Engineer: A tryptophan on a helix near the target's C-terminus stands out at this site, with a phenylalanine one turn away. The target is a phage associated protein from Neisseria, and the binder is an 84-residue, three-helix minibinder.

Target sequence: MNIIEKQALKFILKHTQETHQQEMSDYVQTHWARYRAGEINLQEAKTLAKQARPMLKPESVAELTEFVKKWSKRLNFK

Starting binder: SDEDVEQLEEMMEKAKKIKKKIKESGNYSKEELREAASILSLLIILFILVSPDFDEEDNEEEAELLEKLIKAVKKIAKYIKKKN

Computed backbone of the complex, before any changes:
Amino acid sequence: MNIIEKQALKFILKHTQETHQQEMSDYVQTHWARYRAGEINLQEAKTLAKQARPMLKPESVAELTEFVKKWSKRLNFK
Amino acid sequence: SDEDVEQLEEMMEKAKKIKKKIKESGNYSKEELREAASILSLLIILFILVSPDFDEEDNEEEAELLEKLIKAVKKIAKYIKKKN
């Protein structure tokens, strides 16, 4: 994992429930490698969201949602 | 702490600069492409984590944004293969 990916994993784990730290780490590392290789489809993403969502700290969801909305719009390839 | 958020925002700004290079010039490195792919994949992972109701019909705008991010990563991955 490169420096960018280490920092990002640290950020995600900071917002992940204590009881789900290893599970979230495994999830992120597995799918990150696939996603940066372009191995993504929307149906799989929907299924994974249902599995991973309960692992987040409930109090973090609003902050993360705003971050994602902001940067999804800014990094959109038109 | 806010330090982690600031670090992520710096990553996102870096991806934005790489996007601009790809769009406007051919003057970018394979390493810049890998960094952009990593950063966009992070954003896709975060998008997936916070948007659990993609199955809901009322989430069309969110689904469109996610599809565009996925297309961007696939395009970058294709460019990386060409530079090999």
């Amino acid at each position: 994992m490169n420096i960018i990916e280490k920092q990002a994993l640290k950020f995600i784990l900071k917002h992940t429930q204590e009881t789900h730290q290893q599970e979230m780490s495994d999830y992120v590392q597995t799918h990150w490698a696939r996603y940066r290789a372009g191995e993504i489809n929307l149906q799989e993403a929907k299924t994974l969201a249902k599995q991973a969502r309960p692992m987040l700290k409930p109090e973090s969801v609003a902050e993360l949602t705003e971050f994602v909305k902001k940067w999804s719009k800014r990094l959109n390839f038109k | 702490s806010d330090e982690d958020v600031e670090q992520l925002e710096e990553m996102m700004e870096k991806a934005k600069k790489i996007k601009k290079k790809i769009k406007e010039s051919g003057n970018y490195s394979k390493e810049e492409l890998r960094e952009a792919a990593s950063i966009l994949s992070l954003l896709i992972i975060l998008f997936i984590l916070v948007s659990p109701d993609f199955d809901e019909e009322d989430n069309e705008e969110e689904a469109e944004l996610l599809e565009k991010l996925i297309k961007a990563v696939k395009k970058i991955a294709k460019y990386i293969k060409k530079k090999n």

Analyst: Those are target W71 and F67, which meet the binder's first two helices. Helix 2 also lies against target W32 and Y35, while helix 3 reaches target I40 and F77. Every structure and outcome here is computed from models of the complex, and none is measured.

Engineer: The first candidate makes the swaps V5M, L43F, F54L and L65I in the binder. What happens?

Analyst: Predicted binding is improved, and this becomes the working design. On helix 2, F43 keeps leucine's contacts with target V68 and W71 and adds F67, S72 and L75. On helix 1, M5 settles against target F11, E63 and F67. Both plausibly cover more hydrophobic surface, though no swap is isolated.

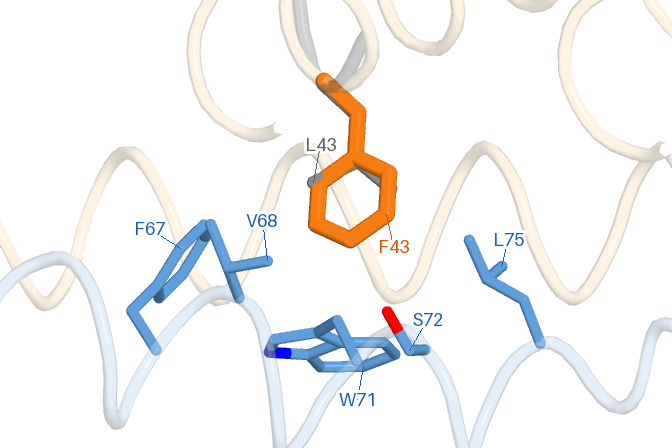
Binder L43F beside target F67, V68, W71 and L75, with the old side chain gray, the new one orange and target residues blue. Throughout, dashed lines are the polar contacts of just the one model drawn; the text counts only contacts that most of the models share.

Engineer: What about L40F and L46I, both on helix 2?

Analyst: Computed binding goes down sharply, so neither is kept. F40 reaches target F77, but position 46 trades target F67 for F11, and binder M12 loses F67 too. Uncovering that ring may be the cost.

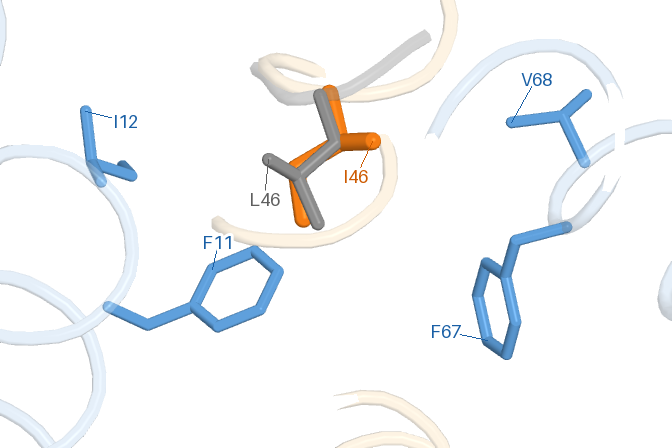
L46I with target F11, I12, F67 and V68.

Engineer: And K16Q, K19A, A37V and S51A?

Analyst: Predicted binding is about unchanged, and the working design stays. On helix 1, Q16 replaces a positive charge near target R74 with a hydrogen bond to its backbone. However, A19 gives up target L75 and F77, and A51 loses a backbone hydrogen bond to target R53. Gains and losses may cancel.

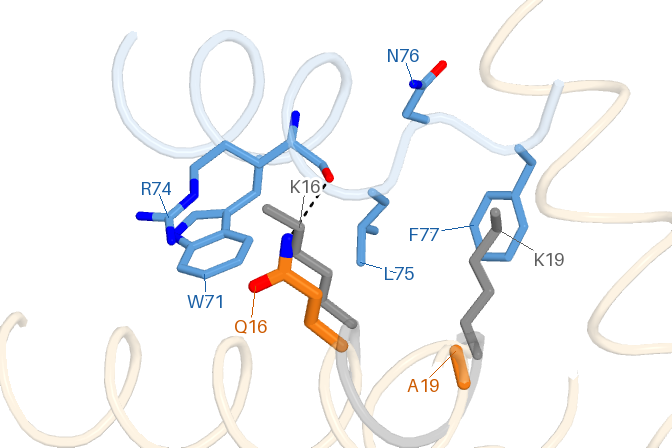
K16Q and K19A near target W71, R74, L75 and F77.

Engineer: How does I45L with K74P fare?

Analyst: The calculation strongly disfavors it, so both are dropped. L45 stays on target W32 and Y35 but exchanges V28 for I12. P74 loses lysine's hydrogen bond to the backbone of target I40. Proline also lacks the amide hydrogen a helix relies on, so it may distort helix 3.

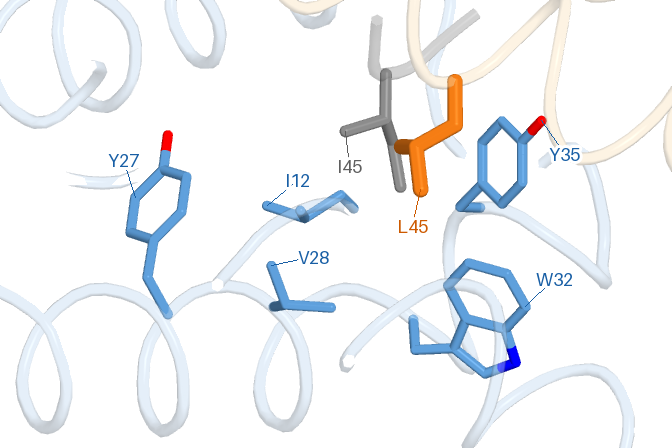
I45L among target I12, V28, W32 and Y35.

Engineer: Next come M5P, E9Q, S41Y and L46H.

Analyst: That candidate is much less likely to bind, by the model, and is set aside. It has no reliable placement on the target, so its contacts cannot be read. Possible causes include proline in helix 1, removal of the charge that paired with target K70, a bulky tyrosine by target Y35, and a polar histidine facing target F67.

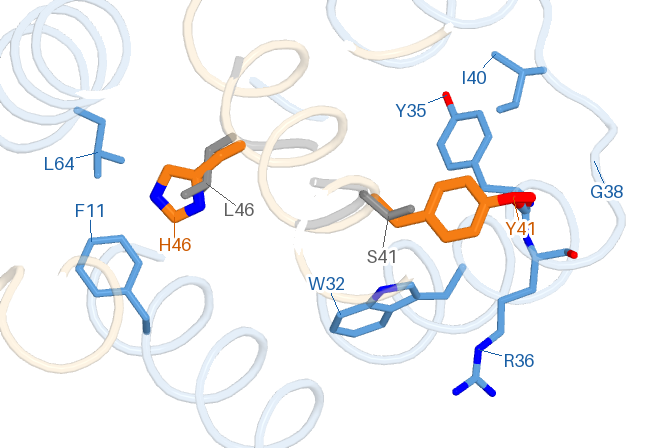
S41Y and L46H with target F11, W32, Y35 and R36.

Engineer: What do L8T and S38D do?

Analyst: Computed binding goes up, and both enter the working design. On helix 2, serine hydrogen-bonded to target E5, whereas D38 bonds to target N2 and forms a salt bridge with R36. T8 keeps leucine's partners, target F11 and F67, while nearby binder D4 gains a salt bridge to target K10. The new charge pairs are a plausible reason, but the swaps share the credit.

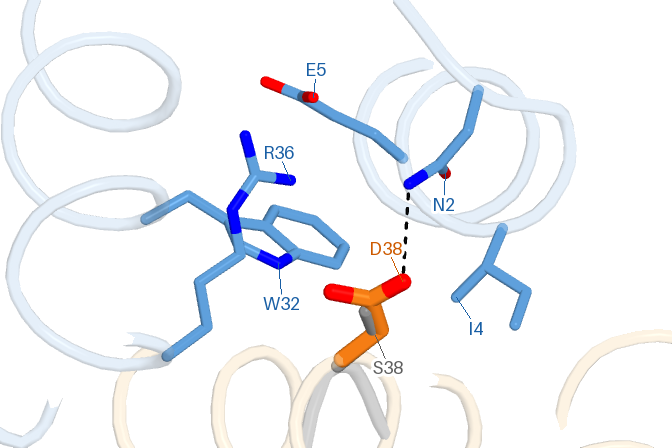
S38D near target N2, E5, W32 and R36.

Engineer: Then I48M and L49I, at the end of helix 2?

Analyst: The predicted effect is neutral, and neither is retained. M48 still meets target Y35, A45 and A49, and I49 still meets target M24, Y27, A52 and L56. These hydrophobic replacements appear to do the same job.

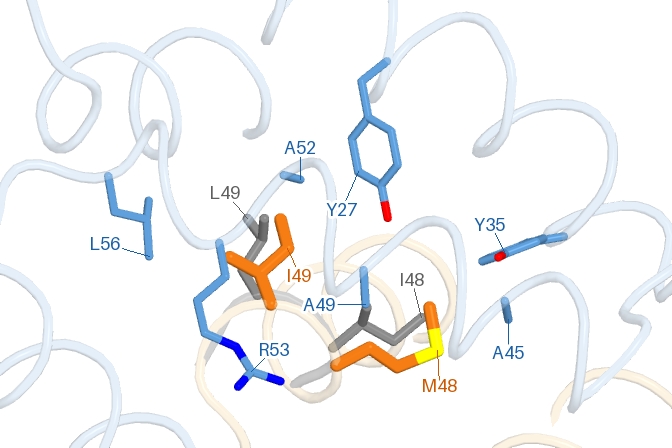
L49I and I48M against target Y27, Y35, A49 and A52.

Engineer: What follows from E35M and D38E?

Analyst: Computed binding holds about level, so the working design stands. M35 rests on target I4 as glutamate did. E38 keeps the hydrogen bonds to target N2 and W32 but loses the R36 salt bridge. That bridge may be dispensable, or a new one between binder E61 and target K78 may compensate.

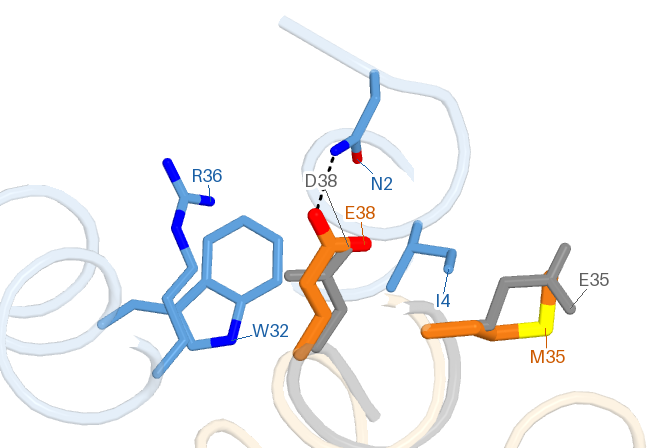
D38E and E35M beside target N2, I4, W32 and R36.

Engineer: How about L42V with I65L?

Analyst: Predicted binding is reduced, and the pair is discarded. In the middle of helix 2, the shorter V42 touches target A8 and W32 but no longer reaches I12. On helix 3, L65 only grazes the target, where isoleucine lay against F77 and K78. Looser packing at either spot could be responsible.

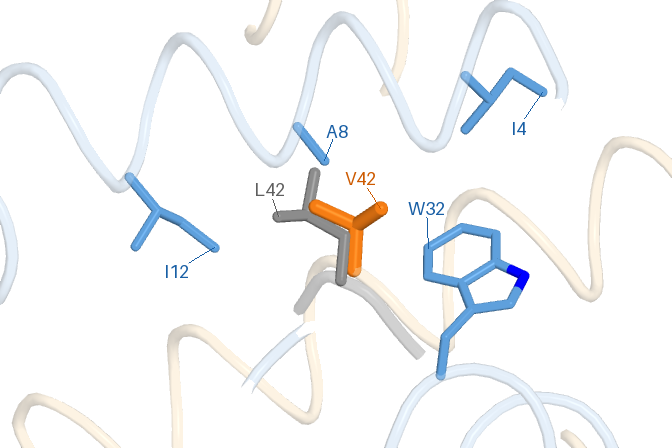
L42V with target A8, I12 and W32.

Engineer: Suppose the swaps are M11L, F43W, V50Y and S51D.

Analyst: The predicted effect is strongly negative, so none carries forward. W43 loses target F67, as does binder M12. Y50 keeps target L64 and V68 and extends to L56, while L11 loses target Q7. The larger rings may fit poorly, though four simultaneous changes obscure the cause.

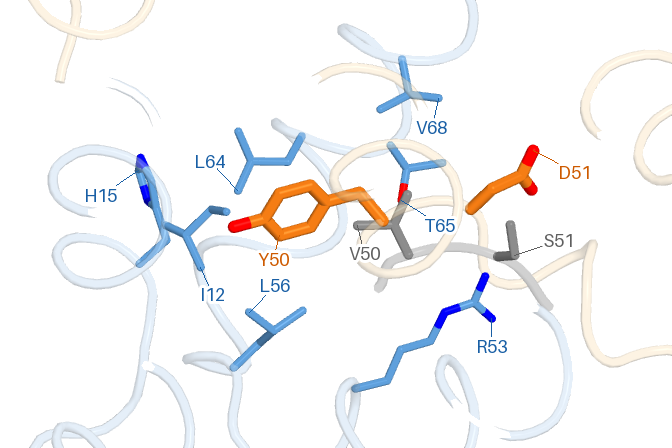
V50Y and S51D near target R53, L56, L64 and V68.

Engineer: And T8V with D53A?

Analyst: The calculation has no real preference, and the working design is unaltered. Valine resembles threonine in shape and touches the same target F11 and F67, suggesting that the hydroxyl is unnecessary. Loop residue D53 only brushed target K50, so alanine has little to lose.

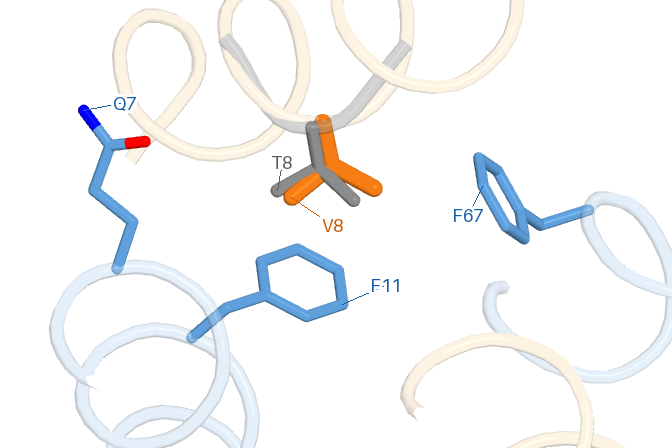
T8V beside target Q7, F11 and F67.

Engineer: What is the result for L46A and V73I?

Analyst: Predicted binding stays much the same, and neither is adopted. A46 gives up close packing with target F11, I12 and F67, while I73 on helix 3 makes firmer contact with target R36. Either leucine's bulk is optional here or other gains offset it, such as binder I45 reaching target I12.

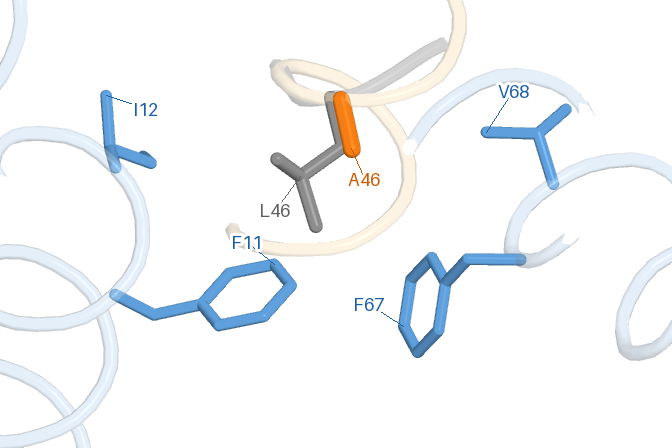
L46A among target F11, I12, F67 and V68.

Engineer: Now E35D and L49A?

Analyst: The candidate is about as likely to bind, by the model, so the working design remains. D35 keeps target I4. A49 leaves target M24 and Y27 and only skims A52 and L56, which suggests that leucine's broad contact there contributes little.

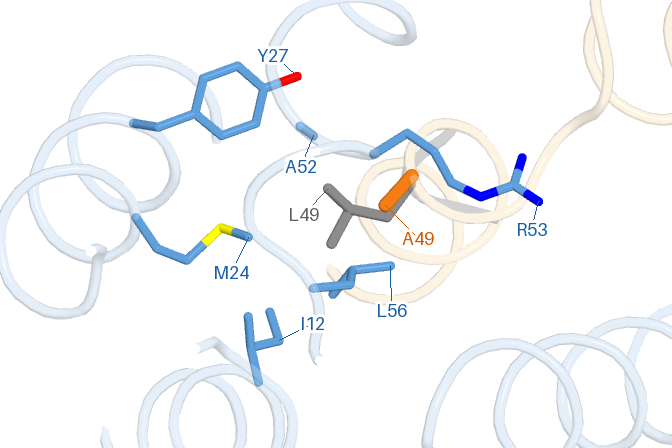
L49A with target M24, Y27, A52 and L56.

Engineer: Where do E9L, K19Y, D53N and E61D lead?

Analyst: Computed binding goes far down, and all are rejected. On helix 1, L9 loses the salt bridge to target K70 and the contact with F67, lying against W71 and R74. Y19 keeps target F77 but loses the hydrogen bond to the L75 backbone. Positions 53 and 61 were hardly engaged, so the helix 1 swaps seem the likelier cause.

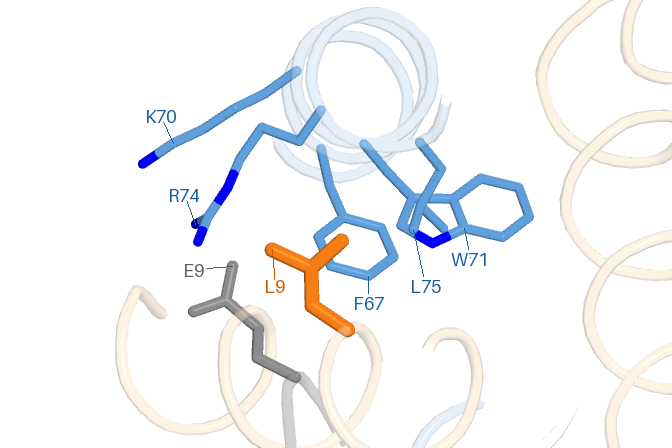
E9L near target F67, K70, W71 and R74.

Engineer: What about M12L together with F43W?

Analyst: The pair is heavily disfavored by the calculation and is left behind. W43 loses target F67 and S72, although L12 keeps target F67 and W71 and adds L75. Both candidates with W43 fare badly, hinting that its double ring is too large, but it never appears alone.

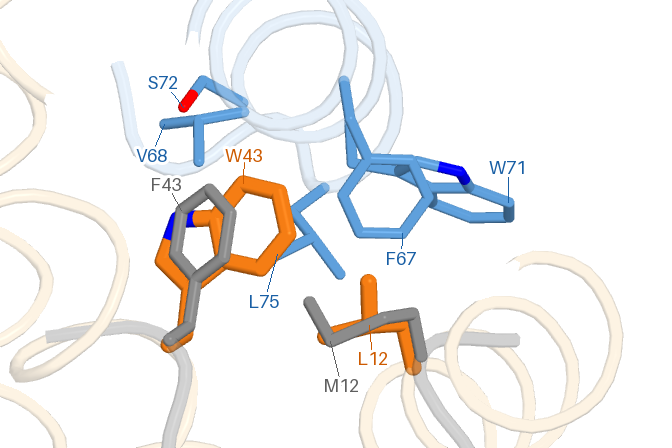
F43W and M12L against target F67, W71, S72 and L75.

Engineer: How do L49G and L69V compare?

Analyst: The predicted effect is positive, and both join the working design. G49 sheds most of leucine's contact with target M24, Y27, A52 and L56, while V69 on helix 3 keeps target F77. Elsewhere, binder D38 gains a hydrogen bond to target W32, and binder I45 reaches target I12. Smaller residues may let helix 2 settle differently, but the contacts do not clearly explain the gain.

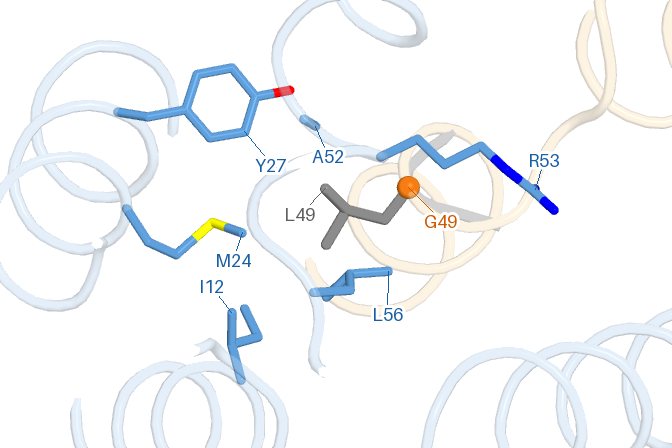
L49G beside target M24, Y27, A52 and L56.

Engineer: Take E35I, L42F, L46K and I65W.

Analyst: Predicted binding is greatly reduced, so the working design stays. F42 leaves target I12 and W32, and K46 loses target L64 and F67 while bringing a charge to a hydrophobic patch. W65 moves from target F77 and K78 onto W71, S72 and L75. Its new contacts may be unable to make up for the disruption along helix 2.

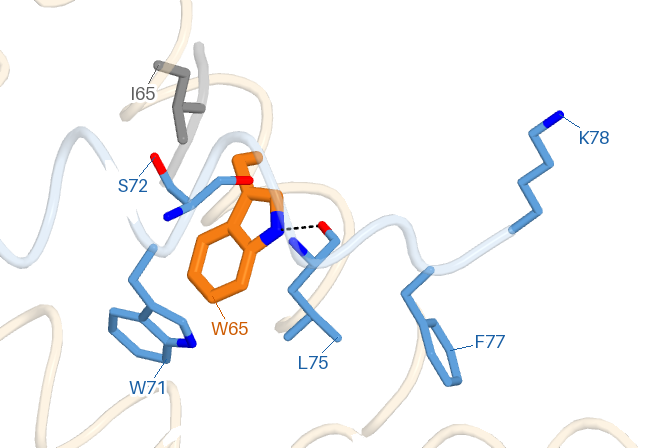
I65W with target W71, S72, L75 and F77.

Engineer: What happens with M12I, I44F, V69I and A72Y?

Analyst: The model makes this candidate far less likely to bind, and it is not kept. The binder shifts on the target. I12 loses target F67 and picks up R74 and L75, while F44 spreads from target Y35 to H31 and W32. Added bulk on helices 2 and 3 may push the binder out of position.

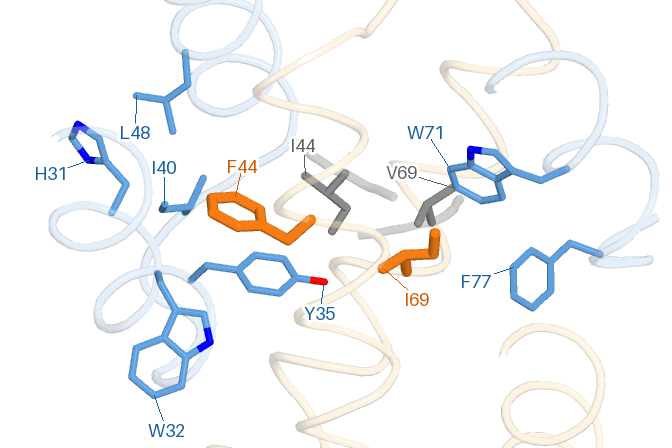
I44F and V69I near target W32, Y35, W71 and F77.

Engineer: And E9D with I44A?

Analyst: Computed binding goes down steeply, and neither swap survives. D9 keeps the salt bridge to target K70 and hydrogen-bonds to W71, but loses F67. A44 still touches target Y35, with a much smaller side chain. Either shortening could cost useful packing, and keeping the charge pair does not rescue the candidate.

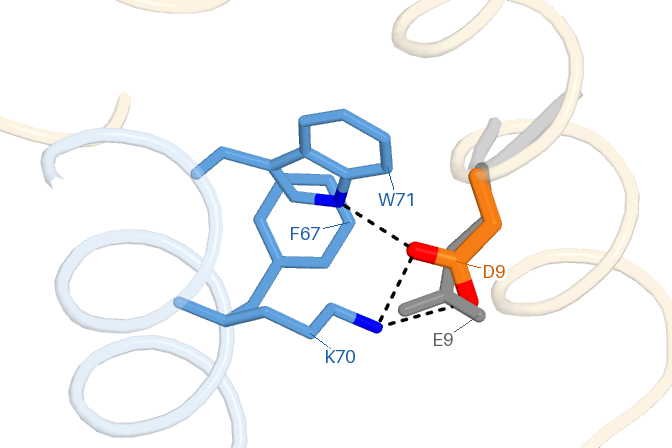
E9D beside target F67, K70 and W71.

Engineer: Which design comes out best overall?

Analyst: The working design carrying V5M, L8T, S38D, L43F, L49G, F54L, L65I and L69V. Its predicted binding is far better than the starting binder's, and its interface is modelled with confidence.

Final binder: SDEDMEQTEEMMEKAKKIKKKIKESGNYSKEELREAADILSLFIILFIGVSPDLDEEDNEEEAEILEKVIKAVKKIAKYIKKKN

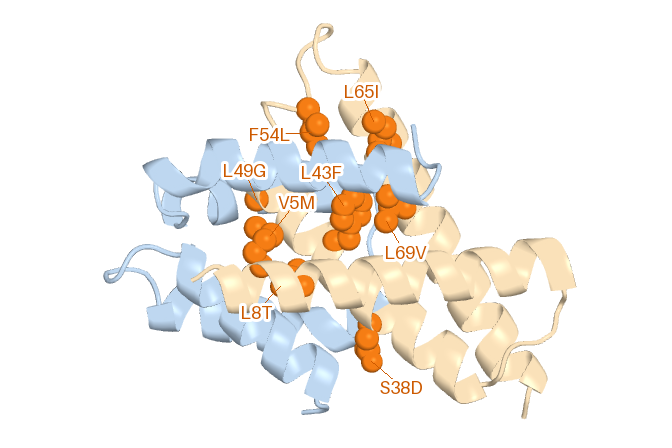
The whole final complex, with the target pale blue, the binder pale orange and side chains that differ from the start as orange spheres.

Engineer: So what does this target want from a binder?

Analyst: The predictions favor a closely fitted hydrophobic face on helix 2, bearing in mind that every swap comes with others. Binder L42, I44 and I45 together cover target A8, I12, W32 and Y35, while F43 lies against target V68 and W71. On helix 1, flexible M5 and M12 cover target F11, F67 and W71. On helix 3, aliphatic I65 and V69 meet target F77.

Around that core, the favored design sets acids against the target's bases: binder D4 with target K10 and K14, E9 with target K70, and D38 with target R36, although glutamate also serves at 38. Binder positions 8, 35 and 48 accept some variation, and 49 needs no side chain.

The predictions argue against prolines within the binder's helices, tryptophan at 43, and replacing E9, L42 or I44. Position 46 tolerates alanine, but candidates with isoleucine, histidine or lysine there fare badly. Several strongly disfavored candidates also pull binder E9 or M12 off target F67, so those contacts look worth preserving.